# Substitutions in a minibinder against a TIM barrel protein

The starting design is a 63-residue minibinder, two helices joined by a loop, set against a xylose isomerase-like TIM barrel domain-containing protein from Actinomycetes.

Target sequence: MQISVQLYSVREAFSADPAGVLRRLAEIGFTAVEPFALMDHATTLAPLLAAHGLGAPSAHASLLTAEDPARVLATAAGLGVHTVVEPYHDRERWAREDDIRVTADRLNALAPLAAENGVRLGYHNHDAEARPIHEGRCGLEVLVDHLDPRIELELDTFWCAVGGTDPAALLRALGQRVQLVHLKDGPLSGDVRDQVALGEGEMDVPAILAAVDWLETGVIEFDDHDGDLFAALARSLTQLTQYLQEETA

Starting binder: NLEALRRELRNHQRDLRQAREDIQEVKRHRGALGTMGLADFQRYEQMLIRKIARVKRQIAAAQ

Backbone model:
């Protein structure tokens, strides 16, 4: 499993000093990053990724609302992004199968464009997609029933738990449709400022990792943190590396 | 034709309502939902406003 970091975690520092942030992340030991709001940052990132020995295996971009989604996909390909991830769709549309089917149809329409640009397409959940609905299934499971097999998931395991679904159980149910995960830790009370380094909160990260043996990339993220974000990212990288070594033992 | 233009108008109007709801949701949950790029949603809203105005003019000209 490749380890990456979502740049949103250090968004304020990144806005102030992009090159300094990428240098600092490389010094911590990261070899991959996940850009956010790709079209806002692509020009800045293009010269800096290679300069700091960083790959970008995945990126978050708004494709469903893009004027020219082919341009978004081509921009991602030019940065060496393998998977372009749609990170959001209307929180009110995850309870009814008819609404979820419309969402799947919109994502499916993008799959040929992604293929033409040599990139994969993914969808990233928050808590709304993970709320249990009819018969104990969540909206994300219903989405996959209607989703083009070329489209994969980036499962946010923390938001899955906040939504009321066990992330390890959901990973087993979805299987290889999930090729990326976000790994976050903290209390499940929902205040993002309470998020902490992996192993310091309520998430059972070892159980999540045990539920997957095919996973391409694990992405470390903080939505926020009350403290030194770079120190917390360094602790998360160390802890995740240790869990992965123990898993293979 | 006129029916195709009216259908296009309804689709853009629905999409504009959706875009405005999404903008408000992103603003409410910036800590959690910020990776999607608020500026992209705002550009999309403006594009839809322009498309609606154009289609309304085309409908008026066809009547």
């Amino acid at each position: 499993m490749q380890i990456s970091v979502q740049l949103y975690s250090v968004r304020e520092a990144f806005s102030a000093d992009p090159a300094g942030v990428l240098r600092r992340l490389a010094e911590i030991g990261f070899t991959a990053v996940e850009p956010f709001a790709l079209m806002d940052h692509a020009t800045t990132l293009a010269p800096l990724l290679a300069a700091h020995g960083l790959g970008a295996p995945s990126a978050h971009a708004s494709l469903l609302t893009a004027e020219d989604p082919a341009r978004v996909l081509a921009t991602a390909a030019g940065l060496g992004v393998h998977t372009v991830v749609e990170p959001y769709h209307d929180r009110e549309r995850w309870a009814r199968e008819d609404d979820i089917r419309v969402t799947a149809d919109r994502l499916n329409a993008l799959a040929p464009l992604a293929a033409e640009n040599g990139v994969r397409l993914g969808y990233h959940n928050h808590d709304a997609e993970a709320r249990p609905i009819h018969e104990g299934r969540c909206g994300l499971e219903v989405l996959v029933d209607h989703l083009d097999p070329r489209i994969e998931l980036e499962l946010d395991t923390f938001w899955c738990a906040v939504g009321g679904t066990d992330p390890a159980a959901l990973l087993r149910a979805l299987g290889q449709r999930v090729q990326l995960v976000h790994l976050k830790d903290g209390p499940l009370s929902g205040d993002v400022r309470d998020q902490v380094a992996l192993g310091e909160g309520e998430m059972d990260v070892p159980a999540i990792l045990a539920a997957v043996d095919w996973l391409e990339t694990g992405v470390i993220e903080f939505d926020d943190h009350d403290g030194d974000l770079f120190a917390a990212l360094a602790r998360s990288l160390t802890q995740l590396t240790q869990y992965l070594q123990e898993e293979t033992a | 034709n006129l029916e195709a233009l009216r259908r296009e108008l309804r689709n853009h109007q629905r999409d504009l309502r959706q875009a405005r709801e999404d903008i408000q949701e992103v603003k409410r949950h910036r800590g959690a939902l910020g990776t999607m790029g608020l500026a992209d949603f705002q550009r999309y809203e403006q594009m839809l406003i322009r498309k609606i105005a154009r289609v309304k003019r085309q409908i008026a000209a066809a009547q």

Helix 1 runs beside the target loop bearing Y88, D90 and R91. The connecting loop reaches toward target Y8, F36, H60 and H126, and helix 2 passes target D40, T65 and E67. Every structure and effect here is a computed prediction, with nothing measured at the bench.

Each step is compared with the parent sequence, meaning the best design so far. Substitutions carry forward only when they outperform it.

## Helix positions near the target's aspartates

Step 1 is D22K. In helix 1, D22 rests against target Y88, close to the like-charged target D90. The predicted effect is negative. The variant cannot be placed with confidence, so contacts do not explain why a lysine, seemingly suited to an acidic neighbour, does worse.

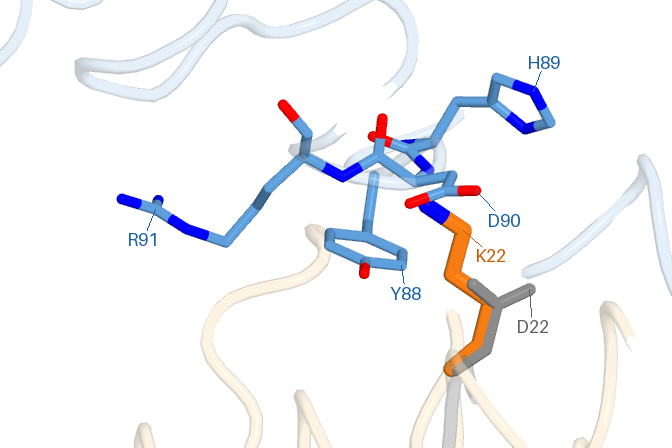
D22K laid onto the parent's pose near target Y88, D90 and R91, with the old side chain gray, the new one orange and target residues blue. Dashes in these pictures mark polar contacts in a single prediction; only those that persist from model to model count as bonds in the text.

Step 2, D40L, replaces a helix 2 aspartate that lies near the target's own D40. The variant underperforms in silico by a wide margin and has no reliable pose. Leucine removes a possible repulsion, but a hydrophobic group may suit these polar surroundings poorly.

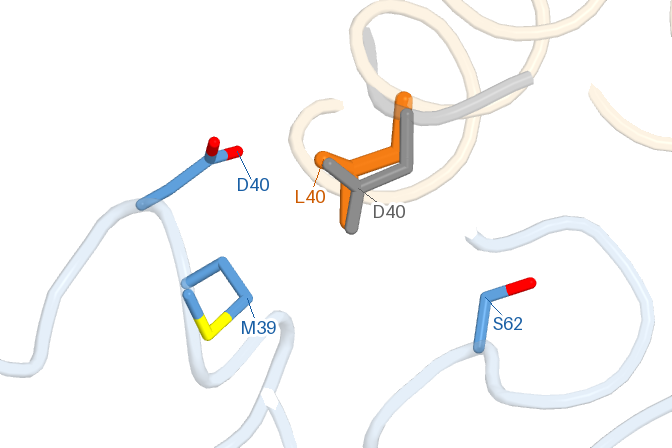
Binder D40L laid onto the parent's pose, beside target M39, D40 and S62.

## The face of helix 1

Step 3 makes N11E, at an asparagine with no consistent target partner. The predicted effect is positive, and E11 enters the parent sequence. It forms a salt bridge with target R93, the likely source of the gain. Meanwhile binder D22 is no longer near target D90, and hydrogen bonds drop out between binder Q18 and target D90 and between the binder's R30 backbone and target Y8.

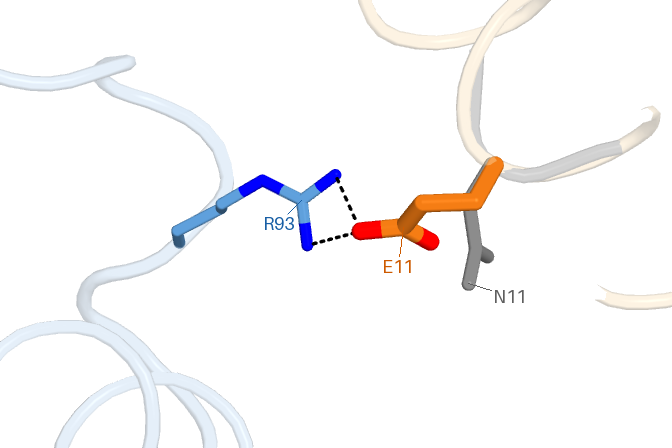
N11E and target R93, with the old binder laid onto the new pose.

Step 4, Q18A, trims a glutamine that leans on target D90. It outperforms the parent sequence in silico and is kept. Alanine still touches D90, while salt bridges appear from binder R14 to target D99 and from binder D15 to target R106. A small, helix-favoring residue may let these charged neighbours settle against their partners.

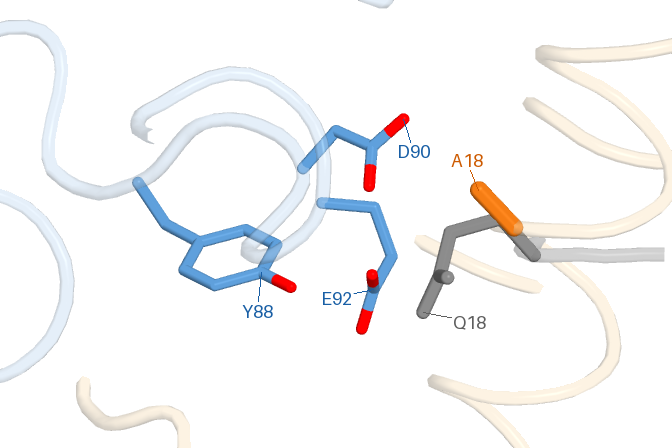
Q18A with target Y88, D90 and E92.

Step 5 is D15Q. Binder D15 pairs with target R93 and R106, though it also sits near the acidic target D90. The predicted effect is strongly negative. No dependable pose emerges, but glutamine cannot form salt bridges, which suggests that the arginine pairing outweighs any repulsion from D90.

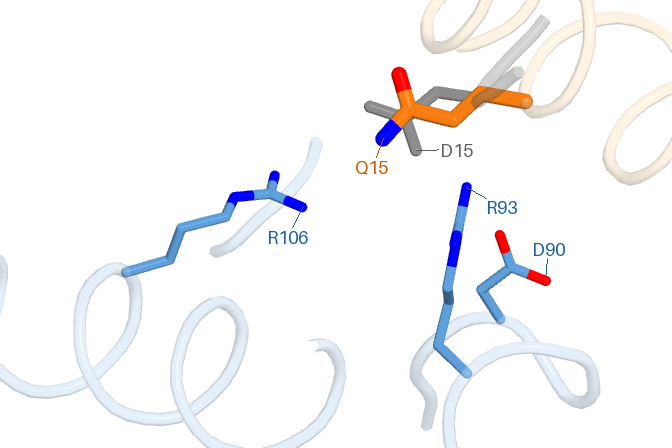
D15Q with target D90, R93 and R106.

## Helix 2 and the connecting loop

Step 6, D40E, lengthens the binder aspartate near target D40 by one methylene. The variant outperforms in silico and becomes the parent sequence. E40 lies against target A37, and the close approach of like charges is gone. The extra reach probably lets the carboxylate find a more comfortable position.

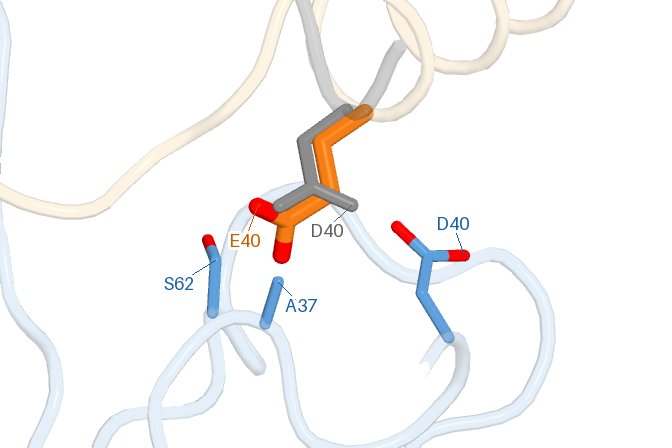
Binder D40E with target A37, D40 and S62.

Step 7 makes Y44N, one turn along helix 2, where tyrosine rests on target T65. The predicted effect is negative. Asparagine still meets T65, and binder E40 gains a hydrogen bond to target S62, but these apparently do not replace the broad surface of an aromatic ring.

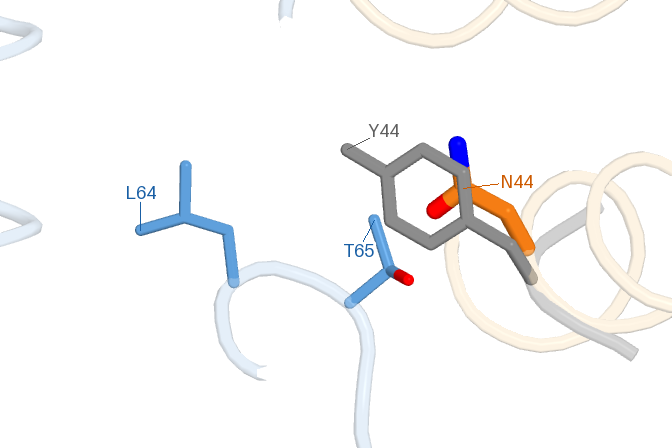
Y44N beside target L64 and T65.

Step 8 is T35L, in the loop. The threonine nestles among target Q6, Y8, F36 and H60 and hydrogen-bonds to H60. This variant underperforms severely in silico. Leucine lies against target P87, Y88 and H126 instead, while binder M36 loses P87 and Y88 and binder F41 loses Y88. It seems too bulky for the threonine's niche and displaces neighbouring contacts.

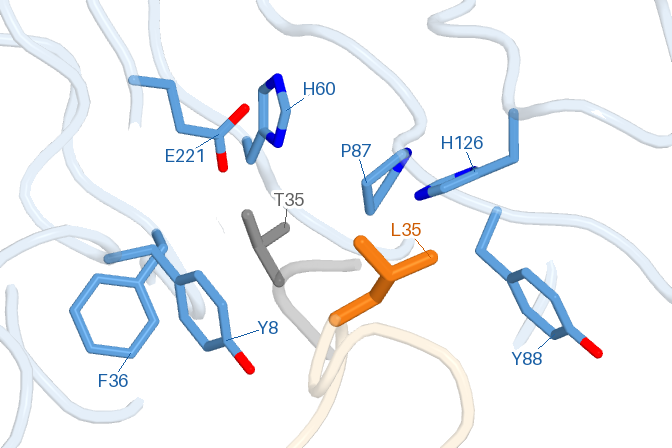
T35L among target Y8, F36, H60, P87, Y88 and H126.

Step 9, E40R, reverses the charge of the binder residue lying on target A37. The predicted effect is strongly negative, and the binder's placement becomes uncertain. Although arginine could in principle pair with target D40, its bulk or positive charge appears unsuitable here.

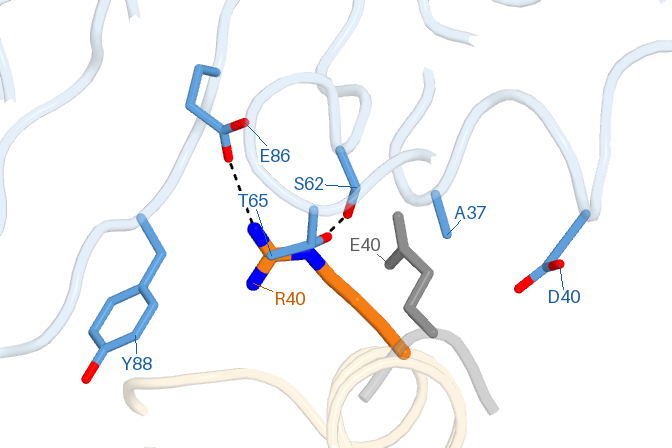
E40R with target A37, D40, S62, T65, E86 and Y88.

## Salt bridges along the helices

Step 10 makes R50E in helix 2, where arginine forms a salt bridge with target E67. The variant underperforms in silico. E50 finds no lasting partner, as expected if an attraction has been exchanged for facing negative charges.

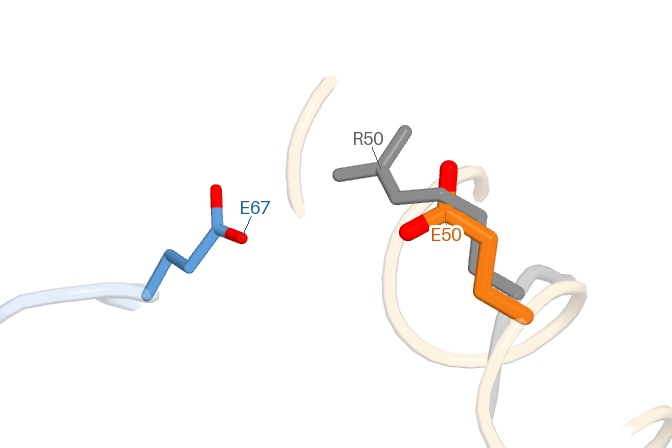
R50E and target E67.

Step 11, R14E, is the same reversal in helix 1. R14 pairs with target D99, hydrogen-bonds to the backbone of target E92 and lies along target R93 despite their shared charge. The predicted effect is negative and large. E14 only grazes R93, binder E11 loses its bridges to target R93 and R106, and binder D15 is no longer near target D90. R14 probably holds this whole charged patch in register.

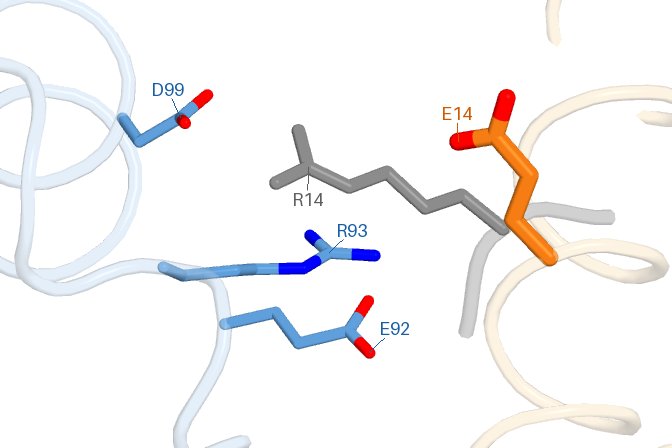
R14E with target E92, R93 and D99.

## Packing around the loop and helix 2

Step 12 is E40V, exchanging the glutamate on target A37 for a short, branched side chain. It underperforms heavily in silico, leaving no trustworthy pose to inspect. Valine is a poor helix former, but leucine and arginine also fare badly here, so loss of the carboxylate is the likelier common cause.

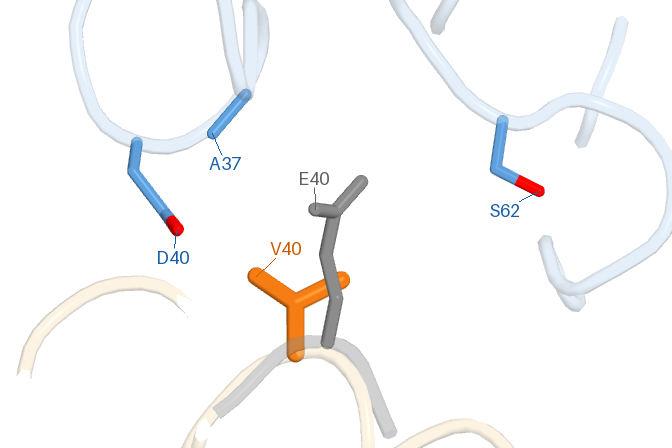
E40V laid onto the parent's pose near target A37, D40 and S62.

Step 13, T35S, removes a methyl group from the loop threonine that touches target Q6, Y8, F36 and H60. The predicted effect is negative. Serine keeps the hydrogen bond to H60 and most of the packing but no longer meets Q6. Taken with T35L, this suggests a niche that needs both a hydroxyl and a snug fit.

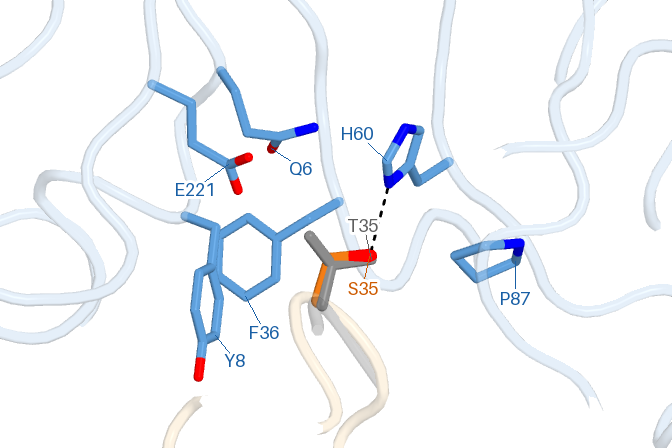
T35S among target Q6, Y8, F36 and H60.

Step 14 makes M47R in helix 2, where methionine lies across target T65 and E67. The variant underperforms the parent sequence in silico. Arginine hydrogen-bonds to the T65 backbone and touches E67 without forming a salt bridge. The backbones of binder H29 and A32 gain hydrogen bonds to target R11 and H126 respectively, and A32 meets target W159. However, binder E11 and D15 lose target R106, and binder G34 loses its backbone bond to target Y8. The binder seems to shift, giving up more than it gains.

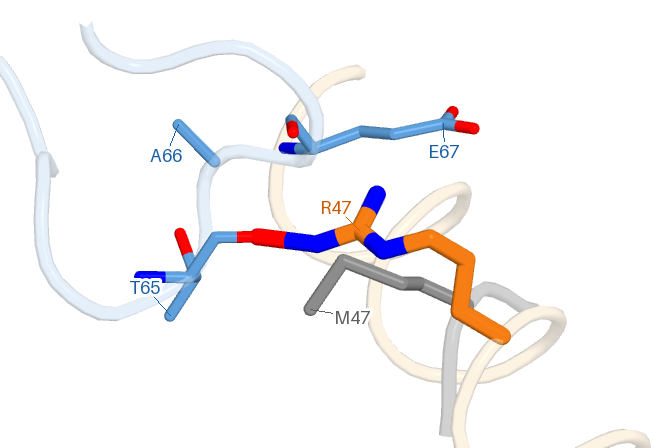
M47R with target T65, A66 and E67.

Step 15 combines G37T/M47V. Loop residue G37 has no regular target contact, while M47 touches target T65 and E67. The predicted effect is positive, and both substitutions join the parent sequence. T37 now meets target F36, and V47 retains contact with E67 alone. Added loop packing or a more compact residue on helix 2 could each help, but neither is tested separately.

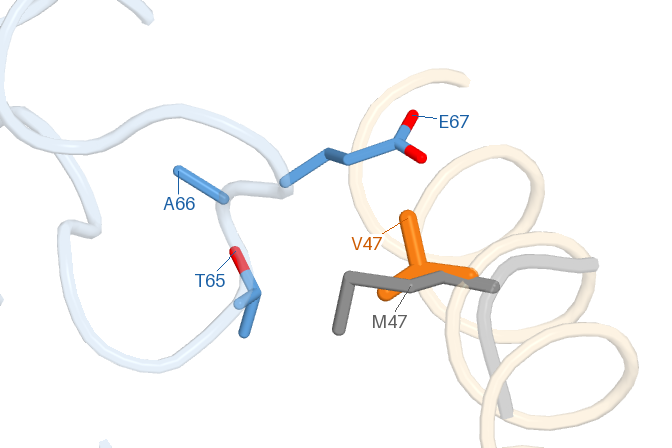
M47V, from the G37T/M47V pair, with target T65, A66 and E67.

## Positions facing the target's arginines

Step 16, D15E, extends the helix 1 aspartate that bridges target R93 and R106 near target D90. It underperforms in silico. E15 pairs only with R106, and binder E11 loses that arginine, although the binder's G34 backbone gains a hydrogen bond to target H126. Together with D15Q, this implies that charge matters most here and that the shorter acid better fits the shared network.

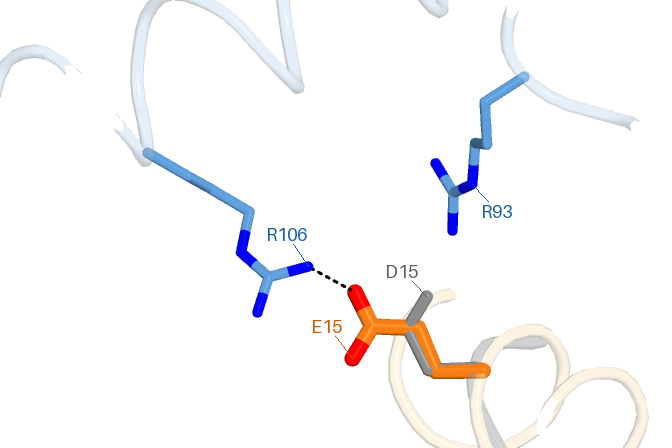
D15E with target R93 and R106.

Step 17 is L33Y, at a loop leucine resting against target Y88 and R91. The predicted effect is neutral, so leucine stays. Tyrosine keeps Y88 but not R91, and the binder's G34 backbone gains a hydrogen bond to target H126. These changes may roughly cancel.

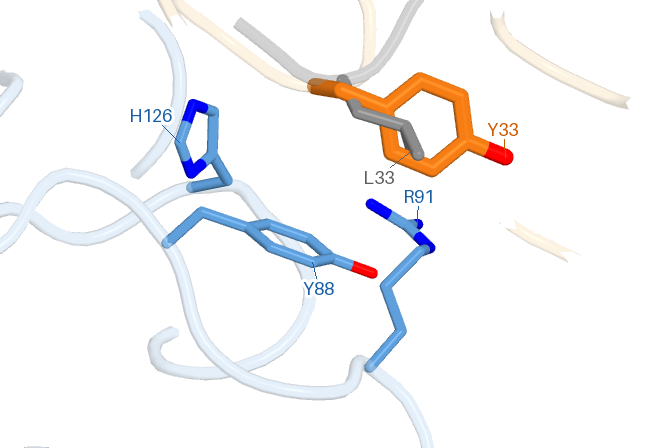
L33Y with target Y88, R91 and H126.

Step 18, E11D, shortens the helix 1 glutamate paired with target R93 and R106. The variant runs about level with the parent sequence in silico, and E11 is retained. Aspartate makes the same salt bridges, suggesting that this position depends on charge more than length.

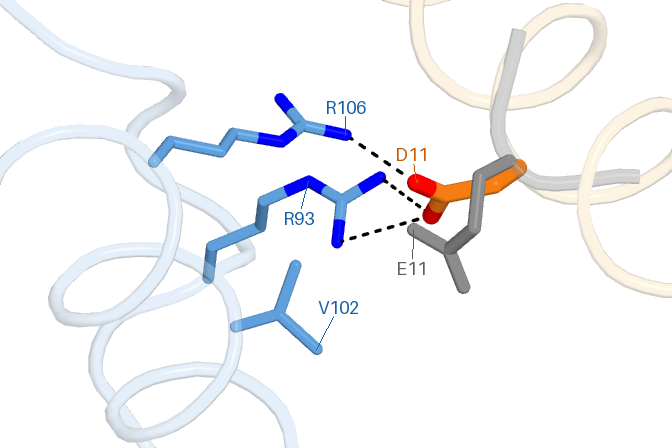
E11D with target R93, V102 and R106.

## The whole interface

The top-ranked variant carries N11E/Q18A/G37T/D40E/M47V. It far outperforms the starting design in silico, and its interface is predicted with confidence.

Final binder: NLEALRRELREHQRDLRAAREDIQEVKRHRGALGTMTLAEFQRYEQVLIRKIARVKRQIAAAQ

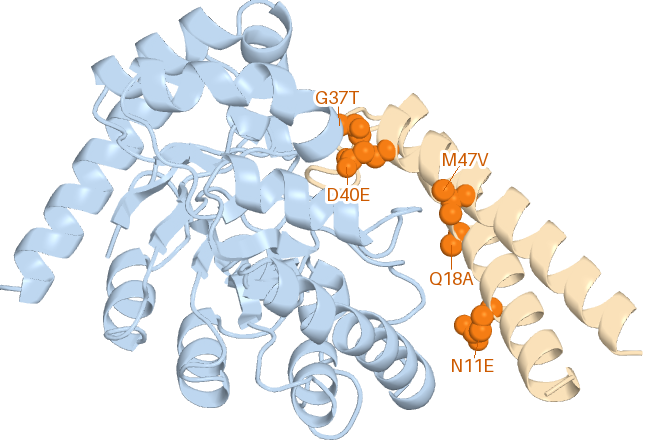
The final complex, with the target pale blue, the binder pale orange and side chains that differ from the start as orange spheres.

On helix 1, the predictions favor a matched pattern of charges: either acid at position 11 and aspartate at 15 facing target R93 and R106, with arginine at 14 reaching target D99. Alanine is preferred to glutamine at 18, and aspartate to lysine at 22, where it hydrogen-bonds to target Y88 in the final model.

In the loop, they favor threonine at 35, fitted among target Q6, Y8, F36 and H60, while position 33 accepts leucine or tyrosine. On helix 2, they favor glutamate at 40 against target A37, tyrosine at 44 on target T65 and arginine at 50 opposite target E67. Binder T37 and V47 are supported only as a pair.

The largest predicted penalties come from neutralizing binder position 15, reversing the charge at 14, placing leucine at 35, or putting a hydrophobic residue or arginine at 40. Lengthening the acid at 15, shrinking 35 or 44, and reversing the charge at 50 are also disfavored. A nearby target acid is not enough to justify a positive side chain, since those introduced at 22, 40 and 47 all underperform in silico.